# Refining a helical minibinder against DNA polymerase III subunit delta

The binder covers a mostly helical surface of Mycoplasma DNA polymerase III subunit delta, where isoleucines, a tyrosine and a methionine lie among charged side chains. Nothing here has been measured in a binding experiment, and all structures and effects come from computational prediction.

Target sequence: MYFVYSEDFFLMNQKIDEIIKKNQNKDNCEIKTFSLTEDDFNDIYDNVTNFSFFSDQTIIVISEAYFVNESKTSFNKNFSLTKLTEMIKNKNPNNIVIFSMNSNKFSKKLKIAKFIEQNCNVIYLKPYDQKQTIDYIIKYLNSKNKKIDNKLANEIYNYLPNDLQTITNELNKLASLSSELDLDIIKNVFAKYHQDDVFMLVDAFISNDISKFIKLYKDYVSINDDIIALISLLETNLTFYRDVLILKQQFLSQQEISSMLNSHPYRVKLAMNNKYNIKQLNDKIKIVYKIFKGIISSEMDKNIIVEYELIKNMGG

Starting binder sequence: SKELMKFLKKLFRAALDAVYSAIAELAKSDDDDDDSDENKRELKRLYSLLDITFAAMQEVFRASR

Predicted structure:
Amino acid sequence: MYFVYSEDFFLMNQKIDEIIKKNQNKDNCEIKTFSLTEDDFNDIYDNVTNFSFFSDQTIIVISEAYFVNESKTSFNKNFSLTKLTEMIKNKNPNNIVIFSMNSNKFSKKLKIAKFIEQNCNVIYLKPYDQKQTIDYIIKYLNSKNKKIDNKLANEIYNYLPNDLQTITNELNKLASLSSELDLDIIKNVFAKYHQDDVFMLVDAFISNDISKFIKLYKDYVSINDDIIALISLLETNLTFYRDVLILKQQFLSQQEISSMLNSHPYRVKLAMNNKYNIKQLNDKIKIVYKIFKGIISSEMDKNIIVEYELIKNMGG
Amino acid sequence: SKELMKFLKKLFRAALDAVYSAIAELAKSDDDDDDSDENKRELKRLYSLLDITFAAMQEVFRASR
């Protein structure tokens, strides 16, 4: 039995897949997935405790296992700690059970948590820092027969968002190339992920540089035709820059801020060096929220509403 | 008259894009200290045209429901 938990959904699921592969000894293996918040616990119980004539092994993944978290969680019907304990004791020995929880809050004070520690292999996955992400990039490409040095791995890291799912998807693109990897190839493949370009777009919006904003906007929409994604990009970066400035006012270092916000150090560096105050950022955030509300309440094309409201706000 | 409304939507979309380009060009060409008052008046006129074009497009969308 396993209990896997992490703040990082990608790492958690990667570990679950690794456990499945490691325990998958036969071609006749069945994998079943349940959620404690979405599925009737009686169905989960029956699948964990019963045997199947038609499969030699059943691997059962049970997500949303927040019963070890001190926060209240609304589990689906027929769940109780008593039934959970009974299910674990009555598990079919041919079945493998994997609990998962997308959180770091495993409270060892809870009686049920102690029971889980005694009956499960409990695995915590800490989110990656910069060095670990760079090491992951190198290891992943090496596993695909694409050797790179640390300098090139740092360049890949700098081009990509701090999201291991996105990073892995983009590394697969690099691995599919027949040529050796160099900086020019990385620049061409990852052109849309330039964090400098995102910073320049947001900077133009905050500073009301309408000519620069319209040019950068046109470049963005030529590649990305999802206007909701653009508004989300502005909202996410405006709030990030505001949060960085708040933490900077509390005398936190770039590295401390990067750790607290779980953000790429270069992104934090750009935000710390900006010339805007919290009031300017809050005013722009309010405009973005006004646009979200206007999209929901309007019959007009979302692109037209967003373009108009952004450009109108910058005029003055 | 669904086809008329589609035509008007395309027409006003093109008008919006032209106004955006004009605003961007005028803002880019700030010779700075000199014709600032004339550029400000023209910029105000372009934003007024933007508002009028947007309002007309709103009416086309409402009428095409």

Binder positions run from 1 to 65, while every target residue discussed is numbered above 200. On the binder's first helix, Y20 rests against target E307 and I311, and R13 forms a salt bridge with E307. The second helix lays Y47, L50, F54, M57 and F61 along target I311, Y308, I304 and M300. Binder D51 pairs with target K312, and the terminal R65 with E299.

Each variant is made from, and compared with, the best design so far, called the template.

## 1. Y20F, D51Y and F54K

Together, Y20F, D51Y and F54K are predicted to weaken binding greatly. The variant cannot be placed reliably, so any explanation is an inference from the old contacts. Y20F removes only a hydroxyl, but D51Y removes the carboxylate that engages target Y308 and K312. F54K puts a charge where a ring lay against M300, I304 and Y308, which is probably costly.

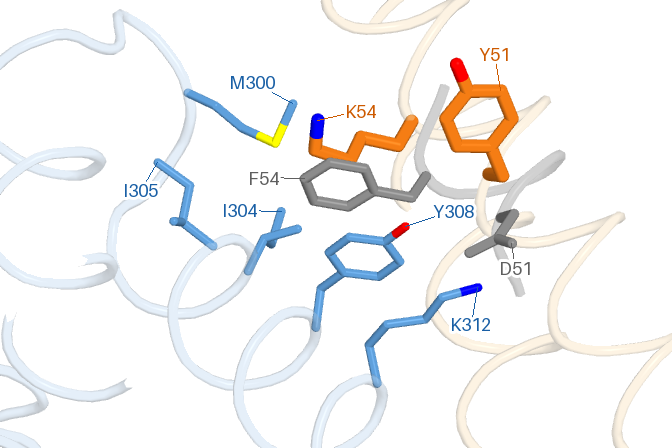
F54K and D51Y laid onto the template's pose near target M300, I304, Y308 and K312, with old side chains gray, new ones orange and target residues blue. Throughout, dashed lines are the polar contacts of just the one model drawn; the text goes by what most predictions agree on, which may be fewer bonds.

## 2. Y20I, F54I and R65Y

Combining Y20I, F54I and R65Y gives a predicted loss. No dependable binding arrangement emerges. The isoleucines are hydrophobic but may lack the reach of the rings that touched target I311 and Y308, and tyrosine cannot reproduce the salt bridge from R65 to E299.

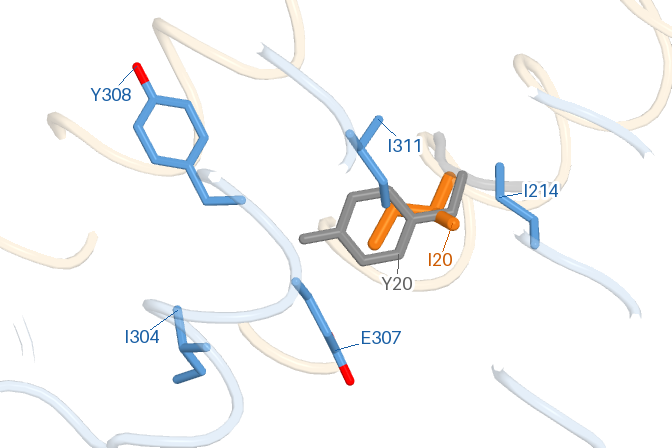
Y20I beside target I214, E307, Y308 and I311.

## 3. A27E and R65K

With A27E and R65K, the modelled interaction gets weaker. The binder's placement becomes uncertain. A27 only grazes target I210 and S211, where a larger, charged glutamate may fit poorly. Lysine keeps the positive charge at position 65, though it may pair less well with E299 than arginine does.

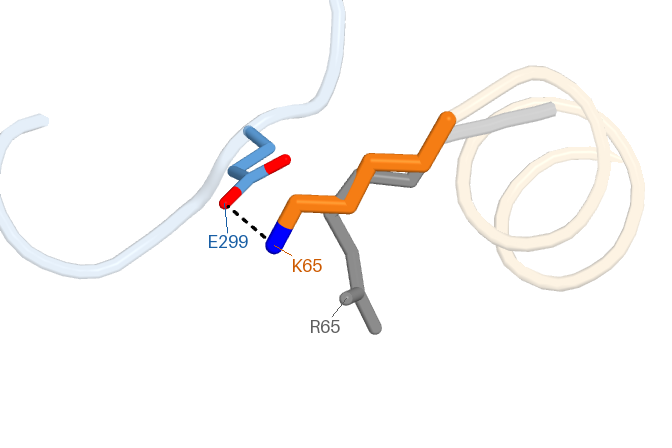
R65K beside target E299.

## 4. K28L and F61K

The pair K28L and F61K is predicted to weaken binding. In the template, K28 makes little contact with target S211, whereas F61 lies against M300, D301 and I304. Lysine may be a poor substitute for that nonpolar ring, although the new complex is too uncertain to show this.

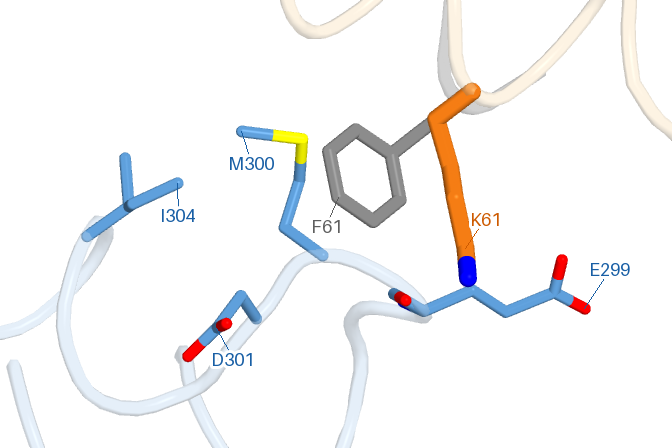
F61K near target E299, M300, D301 and I304.

## 5. L50F, D51Y and F61R

A large predicted loss follows from L50F, D51Y and F61R. The new contacts cannot be assigned. L50 and D51 both touch target Y308, so two bulky rings could crowd it, and the charge pairing with K312 is forfeited. Arginine also brings a charge to the site beside M300.

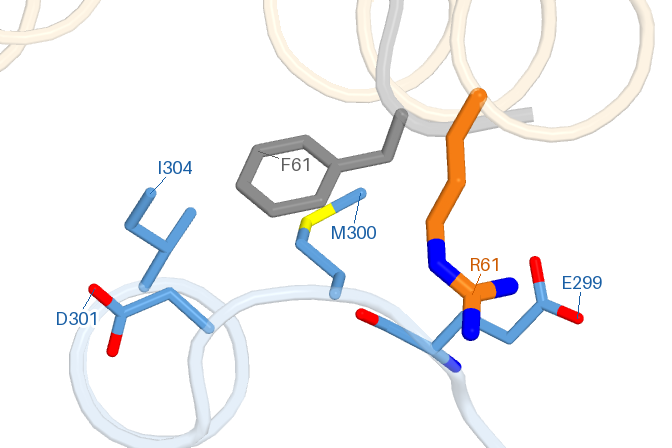
F61R laid onto the template's pose near target E299, M300, D301 and I304.

## 6. D31K and Y47F

D31K with Y47F is predicted to strengthen binding. D31 had no lasting partner, but K31 forms a salt bridge with target D209. F47 gives up tyrosine's hydrogen bond to the I311 backbone, keeps its packing against I311 and G315, and now also touches I210 and K312. Binder I23 loses contact with I210.

The complementary charge, the fully nonpolar ring among isoleucines, or both could account for the gain. This variant becomes the template.

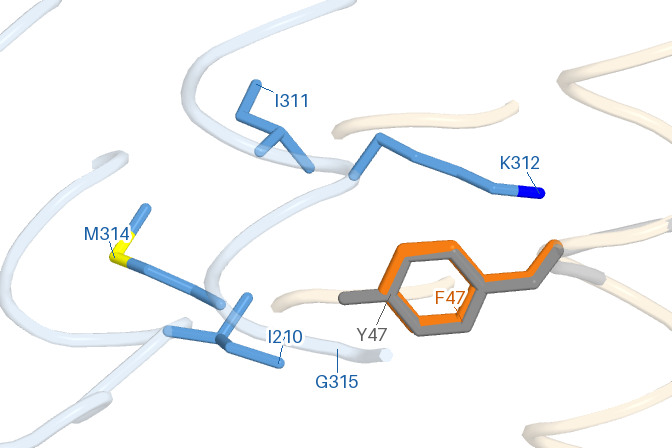
Y47F among target I210, I311, K312 and G315.

## 7. A24M and F61D

The modelled interaction gets much weaker with A24M and F61D. The binder has no reliable position on the target. A24 sits against target S211 and I214, where methionine may not fit. Aspartate at position 61 removes nonpolar surface from M300 and could be repelled by E299 and D301.

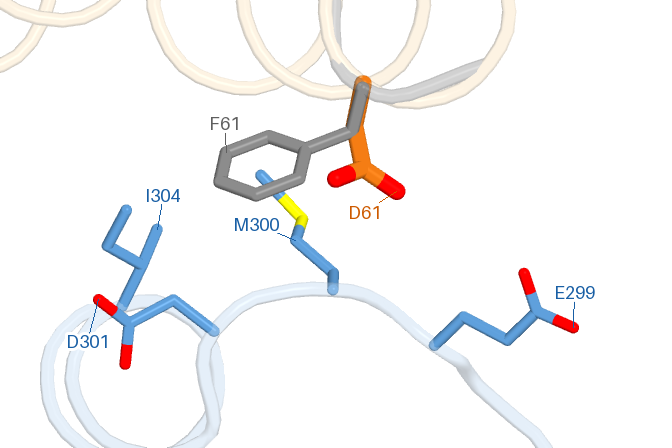
F61D near target E299, M300 and D301.

## 8. R13E, F47Y and F61W

Introducing R13E, F47Y and F61W produces a large predicted loss. Only the old contacts can be interpreted. R13E turns a salt bridge with target E307 into a possible repulsion, F47Y restores a hydroxyl near I210 and I311, and tryptophan may be too bulky beside M300. Their separate effects are unknown.

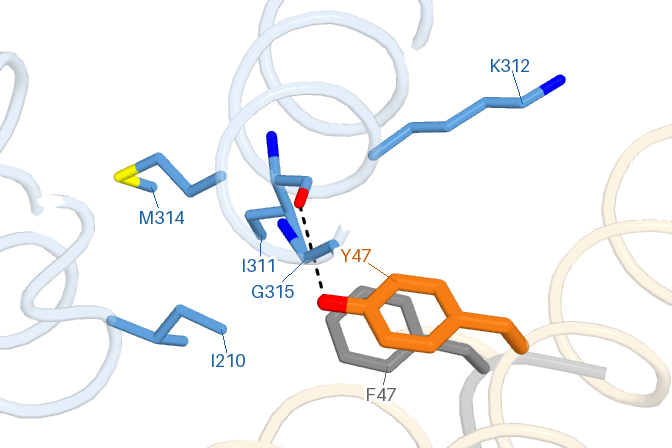
F47Y among target I210, I311, K312 and G315.

## 9. R13N, F47S and M57E

R13N, F47S and M57E are together predicted to weaken binding. The binder adopts a different pose, in which N13 hydrogen-bonds to target D243 and E57 pairs with R242, while S47 hydrogen-bonds to K293 and touches I296. Removing the hydrophobic side chains that covered I210, I311, M300 and I304 plausibly makes the original site less attractive.

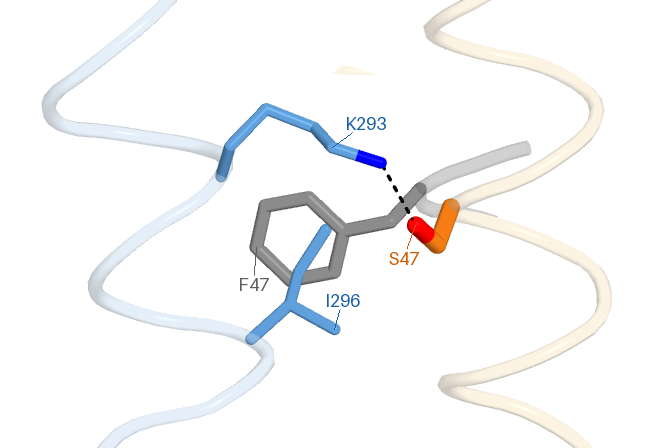
F47S near target K293 and I296, with the old binder laid onto the new pose.

## 10. R13K, Y20V and A27L

Predicted binding falls sharply with R13K, Y20V and A27L. The geometry of the complex is unresolved. Lysine preserves the charge at position 13, but valine is unlikely to span target E307 and I311 as Y20 does, and its side chain cannot hydrogen-bond to the Y308 backbone. Leucine may also crowd I210 and S211.

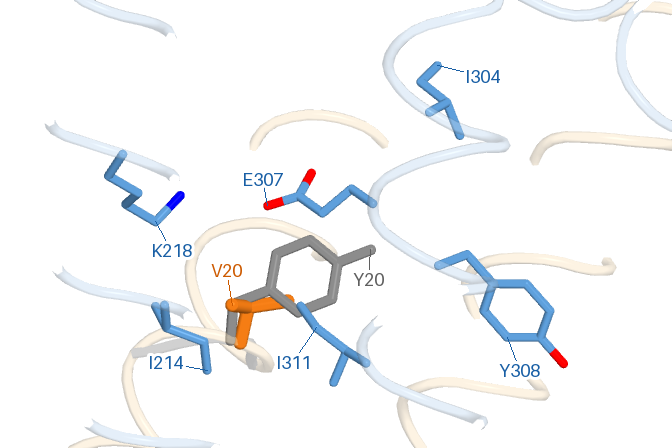
Y20V beside target I214, E307, Y308 and I311.

## 11. R13A, L26V and K28E

The replacements R13A, L26V and K28E bring a predicted gain. E28 hydrogen-bonds to target S211, which K28 only brushed. Binder K31 now also bonds to S211, and I23 settles against I214. Position 26 has no stable target contact before or after.

A13 loses the salt bridge to E307, so that pairing appears dispensable here, perhaps offset by the new bonds to S211. All three replacements enter the template.

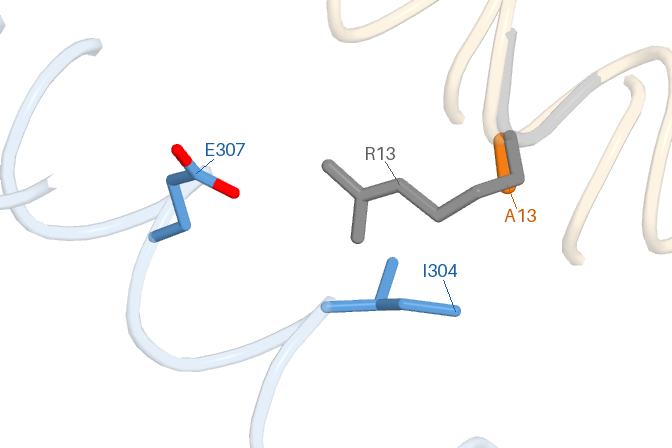
R13A near target I304 and E307.

## 12. L16M and F54Y

With L16M and F54Y, the modelled interaction gets stronger. L16 scarcely reached target I304, whereas the longer, flexible methionine lies against both I304 and Y308. Y54 keeps the ring contacts with M300, I304 and Y308. Fuller packing is a plausible cause, though neither replacement is tested alone. Both are carried forward.

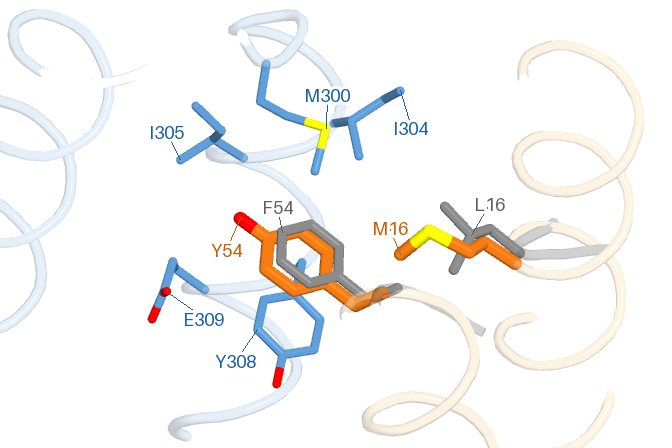
F54Y and L16M around target M300, I304 and Y308.

## 13. A27S and F61V

A27S and F61V leave predicted binding essentially unchanged. Serine, nearly as small as alanine, keeps the contact that position 27 now has with target I210. Valine loses D301 but still touches E299 and M300, suggesting that a ring is unnecessary at position 61. The template is retained.

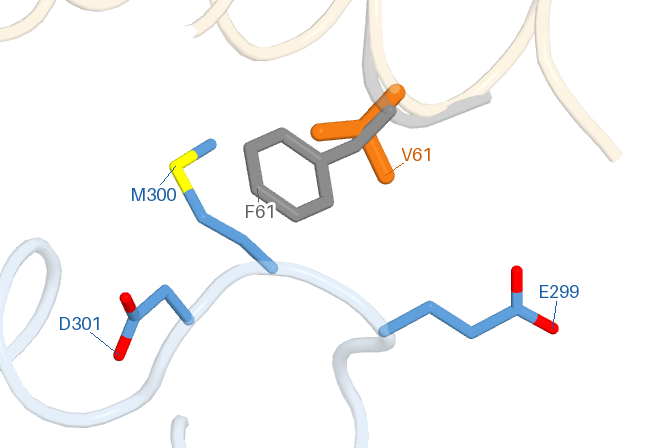
F61V beside target E299, M300 and D301.

## 14. K9Q and E42L

After K9Q and E42L, the modelled interaction is about as strong as before. Neither position has a persistent target partner in either design, although binder F61 loses its contact with D301. The variant is not adopted.

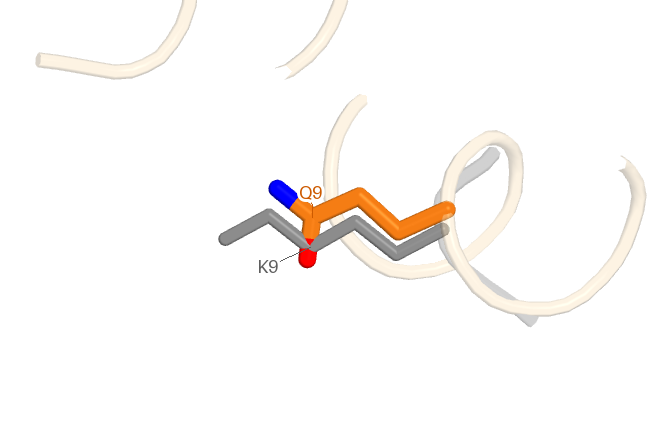
K9Q, with no target residue near enough to be drawn.

## 15. K9Q, S29K and F61V

Combining K9Q, S29K and F61V is predicted to strengthen binding. V61 again keeps target E299 and M300 while losing D301, and positions 9 and 29 make no lasting contact, so the contacts do not explain the gain. Only S29K is new, but the other two were previously tried with different partners, leaving its role unproven. This variant becomes the template.

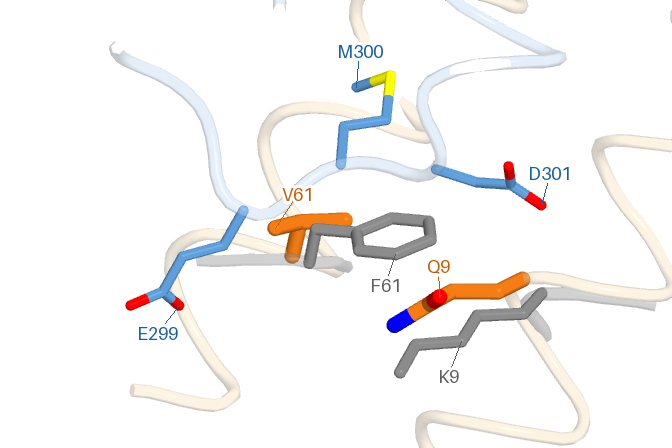
F61V and K9Q, with target E299, M300 and D301.

## 16. D17A and M57Y

D17A and M57Y result in a predicted loss. Alanine removes a like charge near target E307, but also the salt bridge to K218, which now hydrogen-bonds to binder S21. Y57 still touches M300 and I304. Elsewhere, binder I23, A27 and V61 lose contact with I214, I210 and E299, respectively. The missing salt bridge or the bulkier ring may shift the helices, and the template is kept.

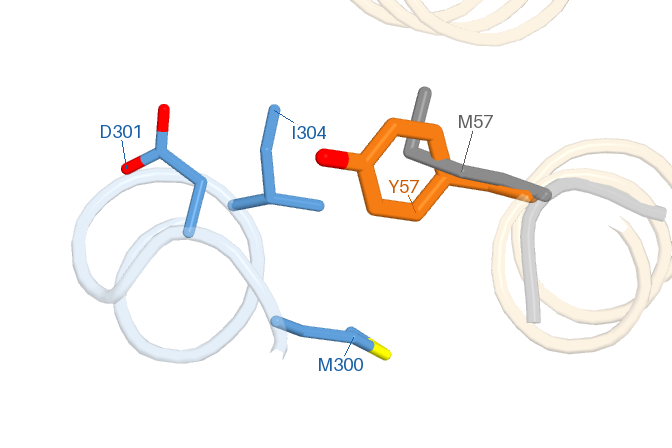
M57Y near target M300, D301 and I304, with the old binder laid onto the new pose.

## The final design and what the target favors

Variant 15 is the best design, with a large predicted gain over the start and a confidently modelled interface. It carries K9Q, R13A, L16M, L26V, K28E, S29K, D31K, Y47F, F54Y and F61V.

Final binder sequence: SKELMKFLQKLFAAAMDAVYSAIAEVAEKDKDDDDSDENKRELKRLFSLLDITYAAMQEVVRASR

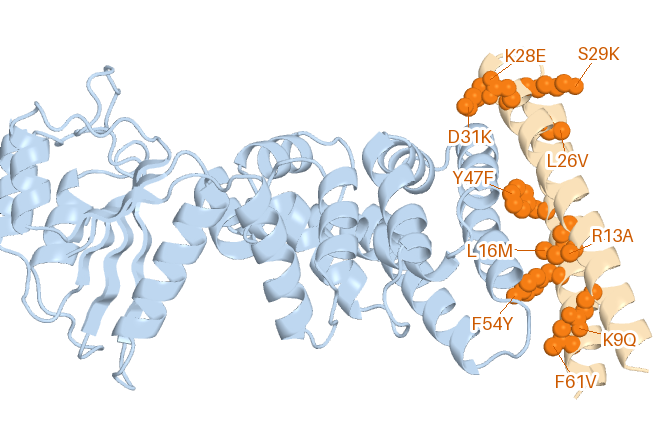
The final complex, with the target pale blue, the binder pale orange and side chains that differ from the start as orange spheres.

The predictions favor hydrophobic coverage of the target's isoleucines, Y308 and M300. Aromatic rings at binder positions 20, 47 and 54 supply much of it, supported by M16, L50 and M57. Small side chains at 24 and 27 suit the close approach to I214 and I210, and either valine or phenylalanine serves at 61.

Around this core, the predictions favor matched polar partners: binder D17 with target K218, D51 with K312, R65 with E299, K31 with D209, and both E28 and K31 with S211. Because replacements come in groups, the cautions are inferences. They argue against charges at 54, 57 or 61, loss of the rings at 20, 47 or 54, added bulk at 24 or 27, and removal of the carboxylates at 17 or 51.